User: The target is the ribonuclease H1-like protein of Pelmatolapia mariae: MEGAEDLFTDACCFRDEKEGLKAGYAVVSKRGEQLEVIKAAKLEGQQSAQRAEVIALIEALKYAQGKKINIYTDSAYAFGAAHVELGQWKRAGFLTTNQQPIKHEKEMKALEEALEGPLEVAIIKCKGHDDSATWVARGNRAADEAAS

The starting binder is: QKKQIYFQSESPLQRLLSRLSRAAQTGDPEVIQLSDMFLKAYFLALDKLEEELEASNDDDDDDDDDDDLLFEFFKQLFSEENFKKVKKVLEKF

Backbone model:
Amino acid sequence: MEGAEDLFTDACCFRDEKEGLKAGYAVVSKRGEQLEVIKAAKLEGQQSAQRAEVIALIEALKYAQGKKINIYTDSAYAFGAAHVELGQWKRAGFLTTNQQPIKHEKEMKALEEALEGPLEVAIIKCKGHDDSATWVARGNRAADEAAS
Amino acid sequence: QKKQIYFQSESPLQRLLSRLSRAAQTGDPEVIQLSDMFLKAYFLALDKLEEELEASNDDDDDDDDDDDLLFEFFKQLFSEENFKKVKKVLEKF
């Protein structure tokens, strides 16, 4: 997208022998060859790789408030969640059928709110752990490293 | 007003979800109910995907596999009959 900043999101998740499952996430901005870590943090609360991916997307959208942004994610979960929050939840009052809880409900509400912030945003699904020299692969690797 | 959100590199399943969500905005009760069924199956498939990825305990995070697994899980939850209904509904929009 012309005039847009490129943001890359990713998460990591590993099992610690003493503490169990631990996750982290990152948002990295890429401008030409310049890389800047916008946010990198350990996940608080429930440790889940998919929750971490969604939070990274939320943080990228918060950074993008009032801006034109391309956001890259390699997570089918986070990408799918954004689709749902943009369309179905807003329009149809999603809980009309049976009020079944959706996993990570707080994060889904936060995602819905964050999607309203940017002036213009493209959410782009990319390959994870792509070793190629492409612009997108380099950005994704930077976010993956920052999330560790 | 120019607040626009774009999705790129969508899987076929995600394209259907987007189109169905847009069609549900018309307020048609049948479309809304079908959208809810689709969405529920989609989230259940995402939950199964999360379980599969965590059970592997492996850093091999190939996103092509993730989309294929998601589709397979979704097919188990969303019948062929319901796919036909979705396609028929979307012909109107």
């Amino acid at each position: 997208m012309e005039g847009a900043e490129d943001l890359f999101t990713d998460a990591c998740c590993f099992r610690d022998e003493k503490e169990g499952l631990k996750a982290g996430y990152a948002v990295v901005s890429k401008r030409g060859e310049q890389l800047e870590v916008i946010k990198a943090a350990k996940l608080e609360g429930q440790q889940s790789a998919q929750r971490a991916e969604v939070i990274a997307l939320i943080e990228a959208l918060k950074y993008a408030q009032g801006k034109k942004i391309n956001i890259y994610t390699d997570s089918a979960y986070a990408f799918g969640a954004a689709h749902v929050e943009l369309g179905q939840w807003k329009r149809a009052g999603f809980l009309t059928t049976n009020q079944q809880p959706i996993k990570h409900e707080k994060e889904m509400k936060a995602l819905e709110e964050a999607l309203e912030g940017p002036l213009e945003v493209a959410i782009i699904k990319c390959k994870g752990h792509d070793d190629s020299a492409t612009w997108v692969a380099r950005g994704n690797r930077a976010a993956d490293e920052a999330a560790s | 007003q120019k607040k626009q959100i774009y999705f790129q590199s969508e899987s076929p399943l995600q394209r259907l979800l987007s189109r169905l969500s847009r069609a549900a905005q018309t307020g048609d009760p049948e479309v809304i109910q079908l959208s809810d069924m689709f969405l529920k199956a989609y989230f259940l498939a995402l939950d199964k995907l999360e379980e599969e990825l965590e059970a592997s305990n492996d850093d091999d995070d190939d996103d092509d596999d993730d989309d294929d697994l998601l589709f397979e899980f979704f097919k188990q939850l969303f019948s062929e009959e319901n796919f036909k209904k979705v396609k028929k509904v979307l012909e109107k929009f």

Reply: All structures and effects here are predictions, with no binding measurements behind them.

User: The binder's Phe43 lies against target Val84 and Ile102, and its Leu46 against target Tyr77. Is F43L with L46R harmful or helpful?

Reply: Harmful, the predictions suggest. No reliable pose emerges. A smaller side chain and a new charge may both suit this nonpolar surface poorly. The starting design remains the template.

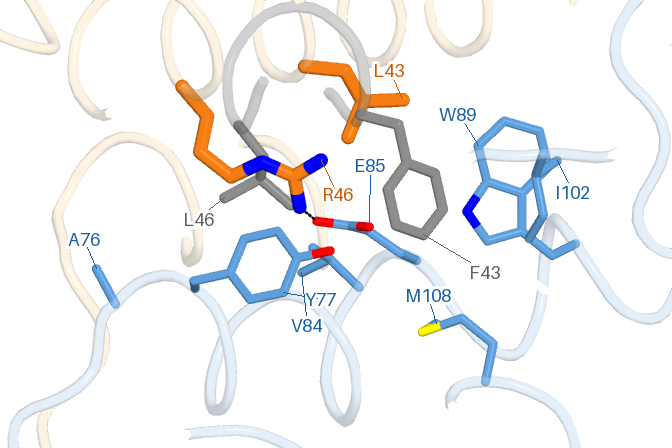
F43L and L46R near target Tyr77, Val84 and Ile102, with old side chains gray, new ones orange and target residues blue. These views use one predicted model apiece and draw its polar contacts as dashes; a bond that most other predictions lack is treated as absent in the text.

User: Binder Tyr6 pairs with the target's strand, touches its Ala122 and hydrogen-bonds to its Glu120. Binder Asp61 grazes target Gly128 and His129. How's binding affected by Y6F and D61Q?

Reply: It isn't, really, as modelled, so the template stays. Phe6 keeps the backbone pairing but loses Glu120, and Gln61 makes no lasting contact. The tyrosine hydroxyl seems dispensable.

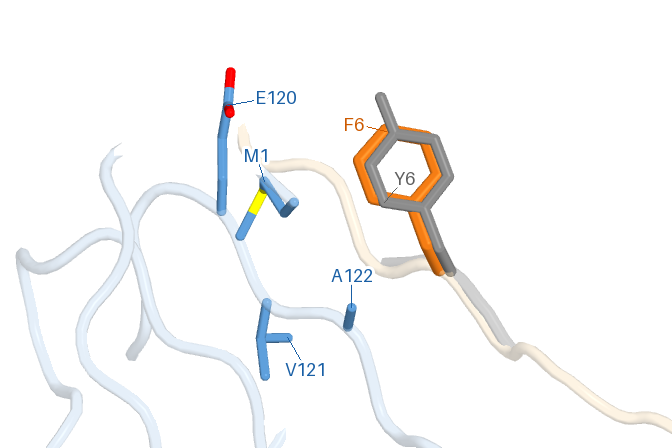
Y6F beside target Glu120, Val121 and Ala122.

User: Binder Lys3 forms a salt bridge with target Glu116. Leu39 touches target Val84 and Gln88, Leu46 target Tyr77, and Asp61 only brushes the target. Label the K3Y, L39R, L46Q, D61E mutant as gain, loss or neutral.

Reply: A predicted loss, with no dependable pose. Removing a salt bridge and making both leucines polar could each contribute. None is kept.

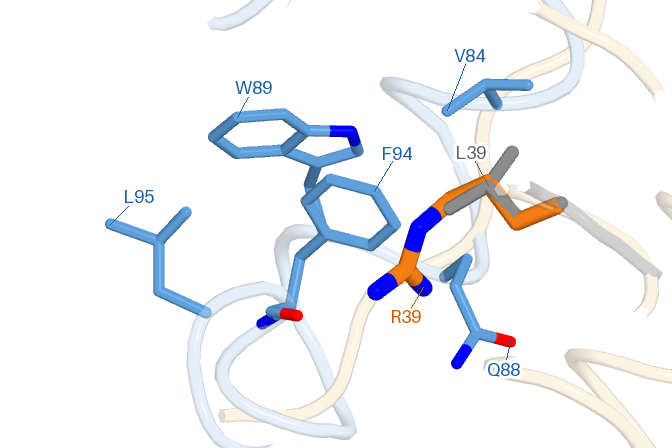
L39R laid onto the earlier pose, near target Val84, Gln88 and Trp89.

User: Binder Glu10 and Gln14 both touch target Phe79 and His83, and Glu10 hydrogen-bonds to that histidine. Is the E10F, Q14Y mutant worth synthesizing for tighter binding?

Reply: Probably not; predicted binding looks unchanged, and the template stands. Tyr14 covers the same residues as the glutamine, while Phe10 finds no stable partner. The added rings seem to offer no net advantage.

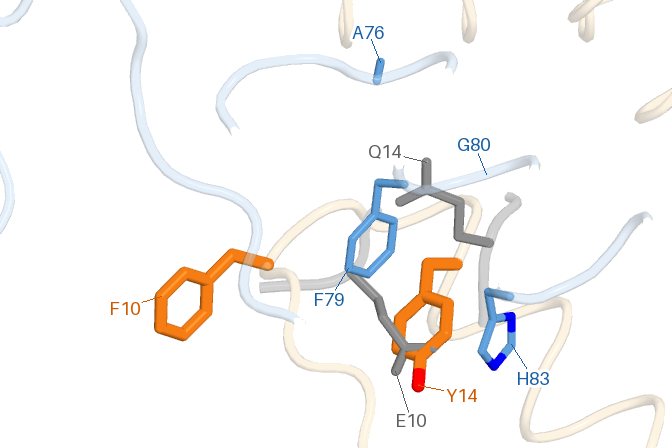
E10F and Q14Y near target Phe79 and His83.

User: Asp66, in the binder's third helix, just grazes target Ala76. Is D66E harmful or helpful?

Reply: Very helpful, by prediction, and this becomes the template. Glu66 itself holds no contact, but the pose shifts. Binder Tyr42 now rests on Ala76 and hydrogen-bonds to its backbone, Gln14 reaches target Lys125, and Glu10 leaves target Phe79 and His83. The benefit is probably indirect, through how the binder sits.

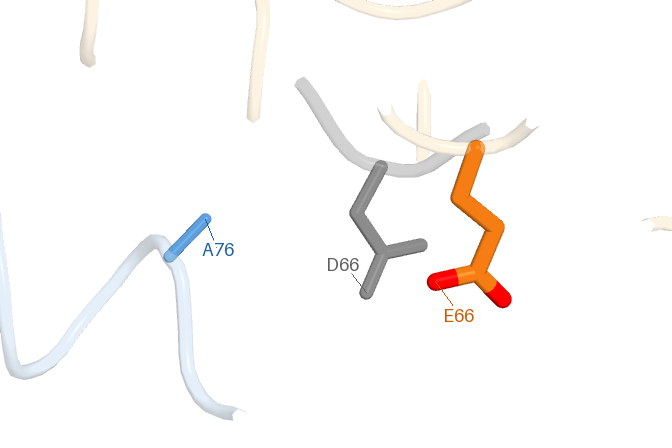
D66E near target Ala76.

User: Binder Gln14 now touches target Phe79 and Lys125, and binder Asp67 brushes that lysine. How's binding affected by Q14E and D67K?

Reply: Hardly at all in the model, so neither is kept. Glu14 stays on Phe79 and forms a salt bridge with Lys125, while Lys67 has no regular partner. Reversing the charge at 67 might offset the new bridge, but the effects aren't separable.

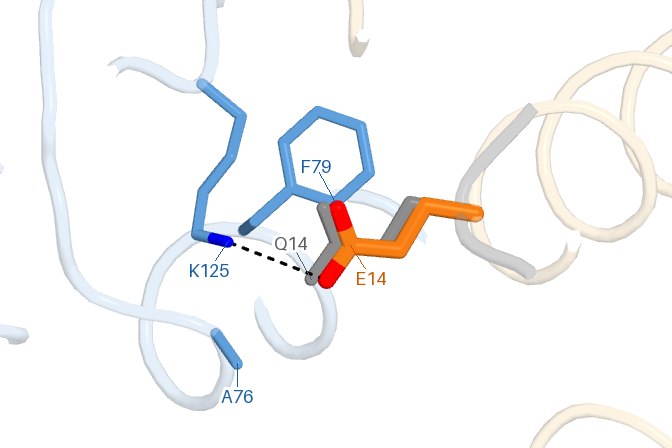
Q14E with target Phe79 and Lys125.

User: Binder Ser9, just past the strand, touches target Lys125, and binder Asp36 touches target Phe94. Is S9I with D36E a gain, a loss or neutral?

Reply: A large predicted loss; the template is retained. Ile9 contacts target Phe79 instead, and Glu36 only skims the Phe94 loop. Binder Ile5 also loses target Leu115. The bulkier isoleucine may disturb the strand's seating, though either mutation could be responsible.

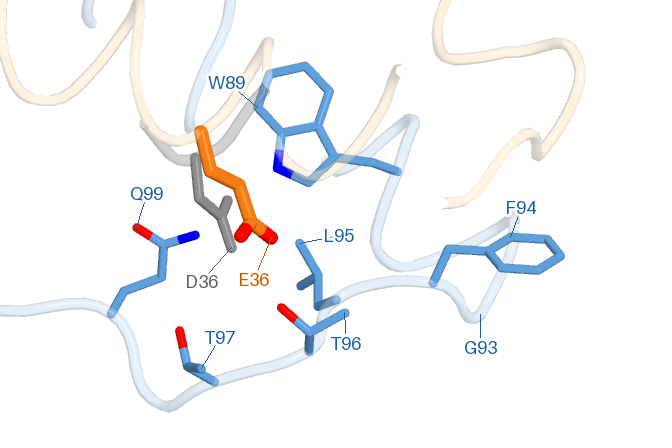
D36E beside target Phe94, Leu95, Thr96 and Thr97.

User: Binder Tyr6 sits on the paired strand against target Met1 and Ala122, and binder Ser35 brushes target Trp89. Is Y6H with S35F worth making?

Reply: Probably not, as computed binding is about the same. His6 preserves the pairing and hydrogen-bonds to target Glu120, while Phe35 settles on nothing. Position 6 looks tolerant, presumably because its backbone does the work. The template is unchanged.

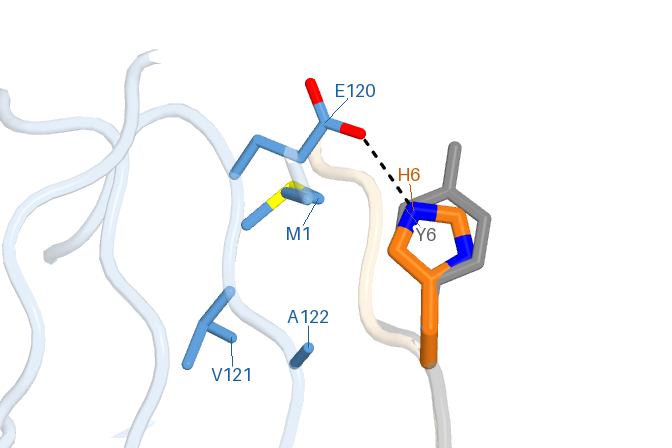
Y6H near target Met1, Glu120 and Ala122.

User: Glu51, in the binder's second helix, has no lasting target contact. Is E51A harmful or helpful?

Reply: Very harmful, apparently, in the model, and it is dropped. Ala51 touches nothing either, but the pose moves: binder Tyr42 loses target Ala76, and Gln14 loses target Lys125. That undoes contacts gained with D66E, though the contacts don't reveal why.

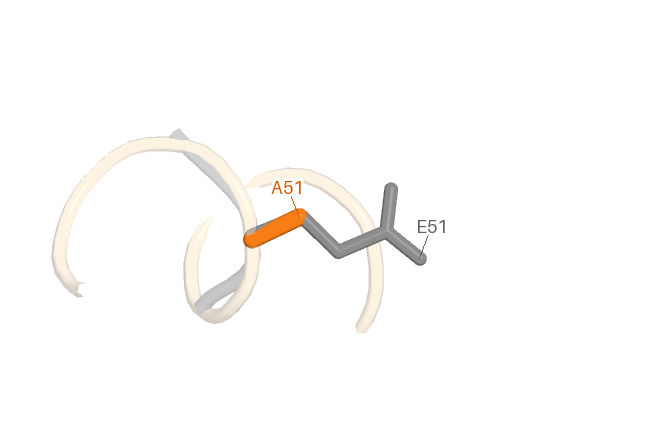
E51A, with the old binder laid onto the new pose and no target residue close enough to draw.

User: Binder Tyr6 touches target Met1 and Ala122, Gln14 target Phe79 and Lys125, and Leu17 target His83. Binder Glu50 hydrogen-bonds to target Gln50 and bridges to target Lys103. How's binding affected by Y6M, Q14R, L17I and E50P?

Reply: Negatively, according to the prediction, so the template stays. Met6 and Ile17 keep similar roles, but Arg14 puts positive charge beside Lys125, and Pro50 gives up the polar bonds. The pose shifts and binder Tyr42 leaves target Ala76. Repulsion and a proline in the helix are both plausible causes.

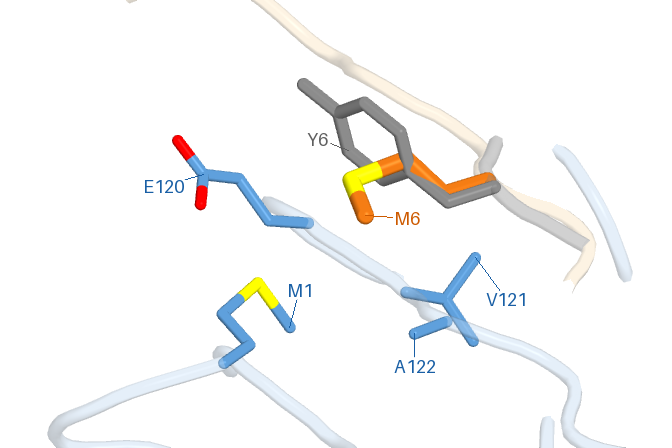
Y6M near target Met1, Glu120 and Ala122.

User: Binder Gln4 pairs backbones with target Val121, and Ser35 brushes target Trp89. Gain, loss or neutral for Q4H with S35F?

Reply: A predicted gain, and the new template. His4 keeps the pairing, hydrogen-bonds to the backbone of target Leu115 and contacts target Glu116, Leu119 and Glu120. Phe35 now lies against target His83 and Trp89. S35F brought no gain alongside Y6H, which points toward His4 or the combination.

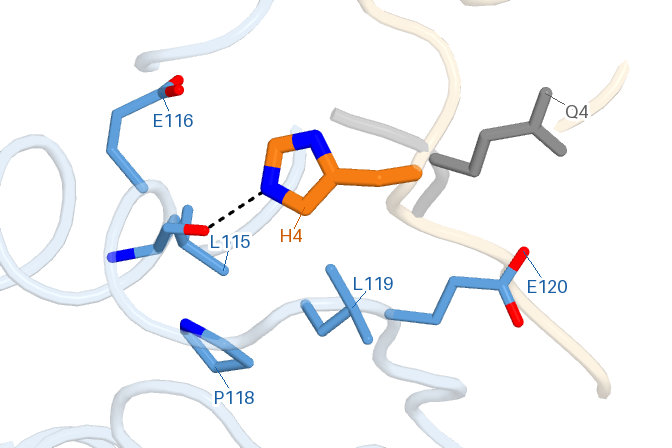
Q4H among target Leu115, Glu116, Leu119 and Glu120.

User: Binder Phe35 touches target His83 and Trp89, and Asp63 touches target Lys127 and hydrogen-bonds to Gly128's backbone. Binder Leu70 grazes target Ala76, while Ala24 has no firm contact. Is the A24S, F35V, D63N, L70F mutant worth synthesizing?

Reply: No, it is expected to bind worse than the template. Val35 reaches only Trp89, and Asn63 keeps just the hydrogen bond. Ser24 and Phe70 engage nothing, and binder His4 loses its bond to target Leu115. Losing the ring or the negative charge may matter.

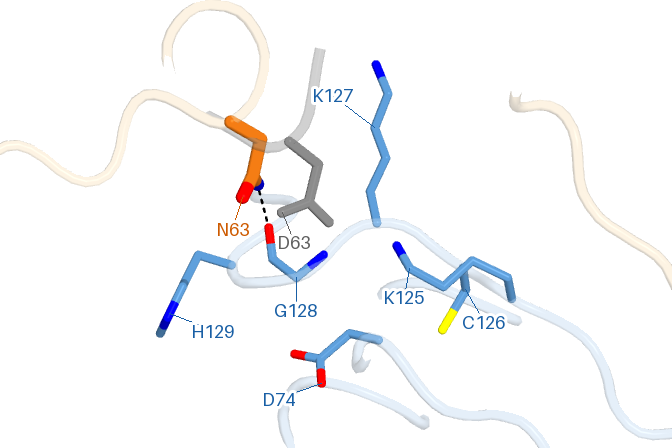
D63N near target Lys127 and Gly128.

User: Phe7, on the binder's strand, nestles among target Phe79, Ala82, His83, Leu86 and Ile123. Is F7Y harmful or helpful?

Reply: Strongly harmful, as modelled, so it isn't adopted. Tyr7 hydrogen-bonds to Ala82's backbone but loses Leu86. The pose shifts, separating binder Leu17 from His83 and breaking Tyr42's bond to target Ala76. In this template, fitting the hydroxyl seems to cost contacts elsewhere.

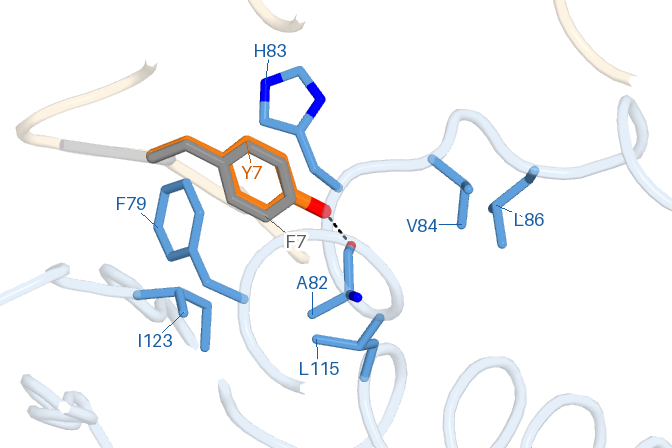
F7Y among target Phe79, Ala82, His83, Leu86 and Ile123.

User: Binder Gln8 pairs with the target strand beside its Ile124, and Phe43 covers target Tyr77, Gly80, Ala81 and Val84. Binder Gln25 and Asp67 graze target Leu86 and Lys125, respectively. How's binding affected by Q8R, Q25N, F43Y and D67E?

Reply: Very negatively, in the prediction; the template stays. Arg8 keeps the pairing, while Asn25 and Glu67 contribute little contact. Tyr43 hydrogen-bonds to the backbones of Tyr77 and Ala81 but leaves Val84, and the pose moves. Its hydroxyl may fit poorly, though that isn't isolated.

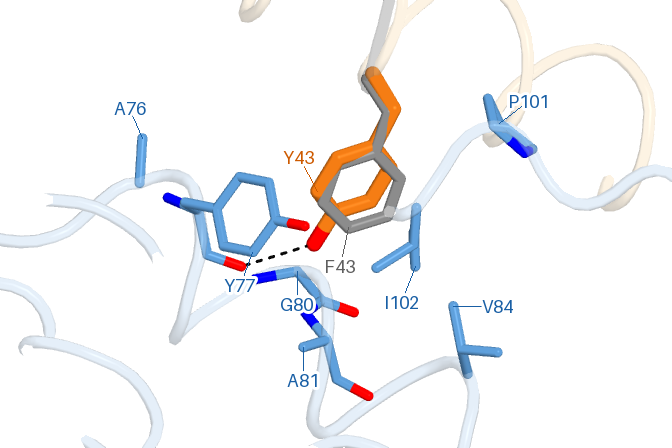
F43Y near target Tyr77, Gly80, Ala81 and Val84.

User: Binder Phe7 fills the pocket by target Ala82, Gln8 lies against target Ile124, Gln14 against target Phe79, and Leu17 against target His83. How would you label F7L, Q8V, Q14V and L17N together?

Reply: A large predicted loss, with nothing carried forward. Leu7 no longer reaches Ala82, Val8 keeps the strand pairing, Val14 touches Phe79 and His83, and Asn17 hydrogen-bonds to His83. The pose shifts, and binder Ser18 loses its own bond to His83. An underfilled pocket is one possible cause.

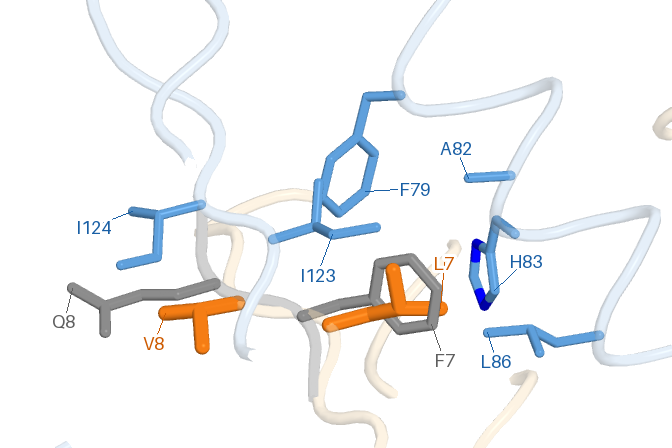
F7L and Q8V near target Phe79, Ala82, Ile123 and Ile124.

User: Binder Leu46 touches target Ala76 and Tyr77, and Asp63 target Lys127 and Gly128. Binder Asp36 skims target Phe94, and Ala24 has no partner. Is the A24G, D36N, L46K, D63E mutant worth making?

Reply: No, it is predicted to bind much worse than the template. In a shifted pose, Lys46 abandons its patch for a salt bridge with target Glu85, and Glu63 lands near the like-charged target Glu53. Gly24 and Asn36 hold no contacts. Every mutant with a polar residue at 46 has fared worse, suggesting a nonpolar preference, although each carries other mutations.

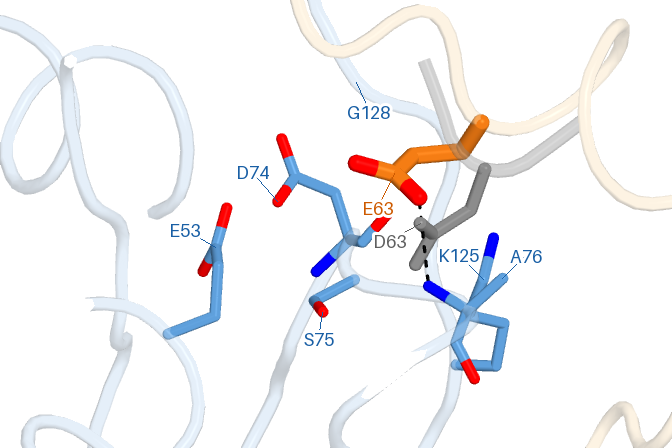
D63E near target Glu53, Asp74 and Lys125, with the old binder laid onto the new pose.

User: Binder Tyr6 touches target Ala122, Phe7 occupies the pocket by target Ala82, and Gln14 touches target Phe79. Binder Asp59 has no stable contact. Are Y6H, F7Y, Q14E and D59L together harmful or helpful?

Reply: Helpful, the model suggests, and all enter the template. His6 hydrogen-bonds to target Glu120, Tyr7 to Ala82's backbone, and Glu14 bridges to target Lys125, while Leu59 touches nothing steadily. F7Y alone was a large predicted loss, but here the pose holds. Its companions may let the hydroxyl fit, though none can be credited individually.

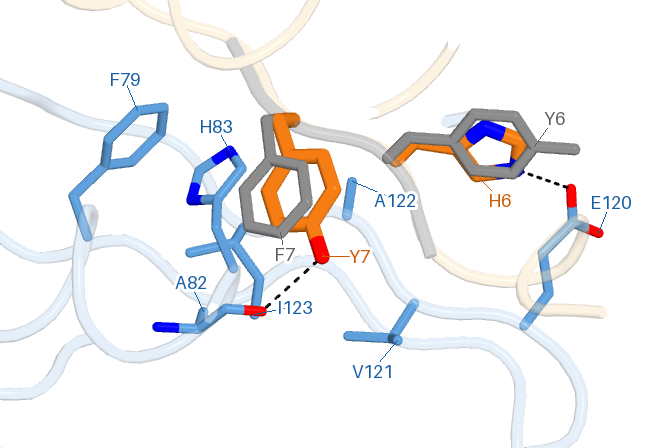
Y6H and F7Y near target Ala82, His83, Glu120 and Ala122.

User: Binder Ser9 and Glu14 both contact target Phe79 and Lys125. Binder Lys40 touches target Trp89 and bonds to Phe94's backbone, while Tyr42 bonds to target Ala76 and covers Gly80. How's binding affected by S9G, E14W, K40F and Y42D?

Reply: Very negatively, by prediction, with no trustworthy pose, so the template stays. The mutations remove a salt bridge and side chains that made hydrogen bonds, and replace Tyr42's ring with a charge. Any of these could contribute.

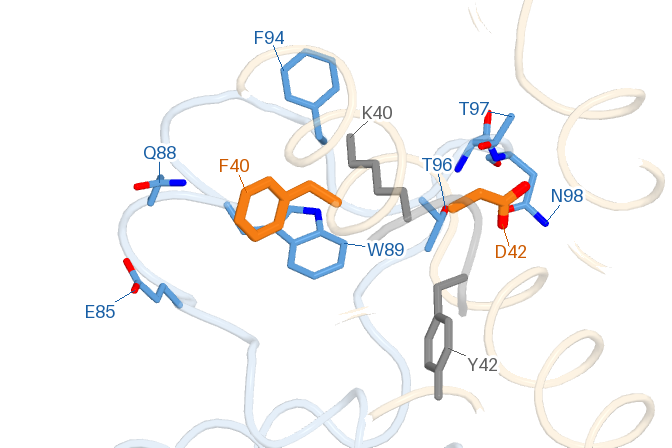
K40F and Y42D laid onto the earlier pose, near target Gln88, Trp89 and Phe94.

User: Which design is best overall, and what does this target want?

Reply: The best carries Q4H, Y6H, F7Y, Q14E, S35F, D59L and D66E, and is predicted to bind far better than the start: QKKHIHYQSESPLERLLSRLSRAAQTGDPEVIQLFDMFLKAYFLALDKLEEELEASNDLDDDDDDEDDLLFEFFKQLFSEENFKKVKKVLEKF

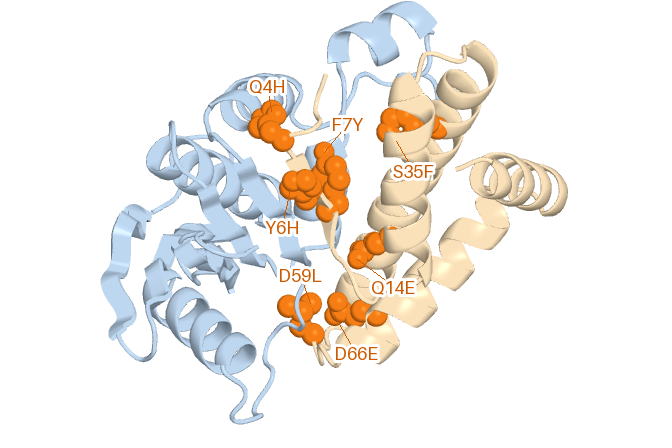
The final complex, with the target pale blue, the binder pale orange and side chains differing from the start as orange spheres.

The predictions favor a binder strand, positions 4 to 8, paired with target Val121 through Lys125. Histidine suits position 4, position 6 is tolerant, and position 7 prefers an aromatic ring between target Phe79, Ala82, His83 and Ile123. Tyrosine there succeeds only with accompanying mutations.

They also favor nonpolar and aromatic side chains along the binder's second helix: Phe35, Leu39, Tyr42, Phe43 and Leu46 cover the target from Ala76 to Trp89, with Tyr42 bonding to Ala76's backbone. Around this core, binder Glu14 and Asp67 pair with target Lys125, Asp64 with target Lys127, and Asp47 with target Lys103. Binder Glu51 and Glu66 are favored despite lacking direct contacts.

Mostly on evidence from combined mutations, the predictions discourage polar replacements at 39, 42 and 46, changing Ser9, Phe43 or Asp63, arginine at 14, and proline at 50.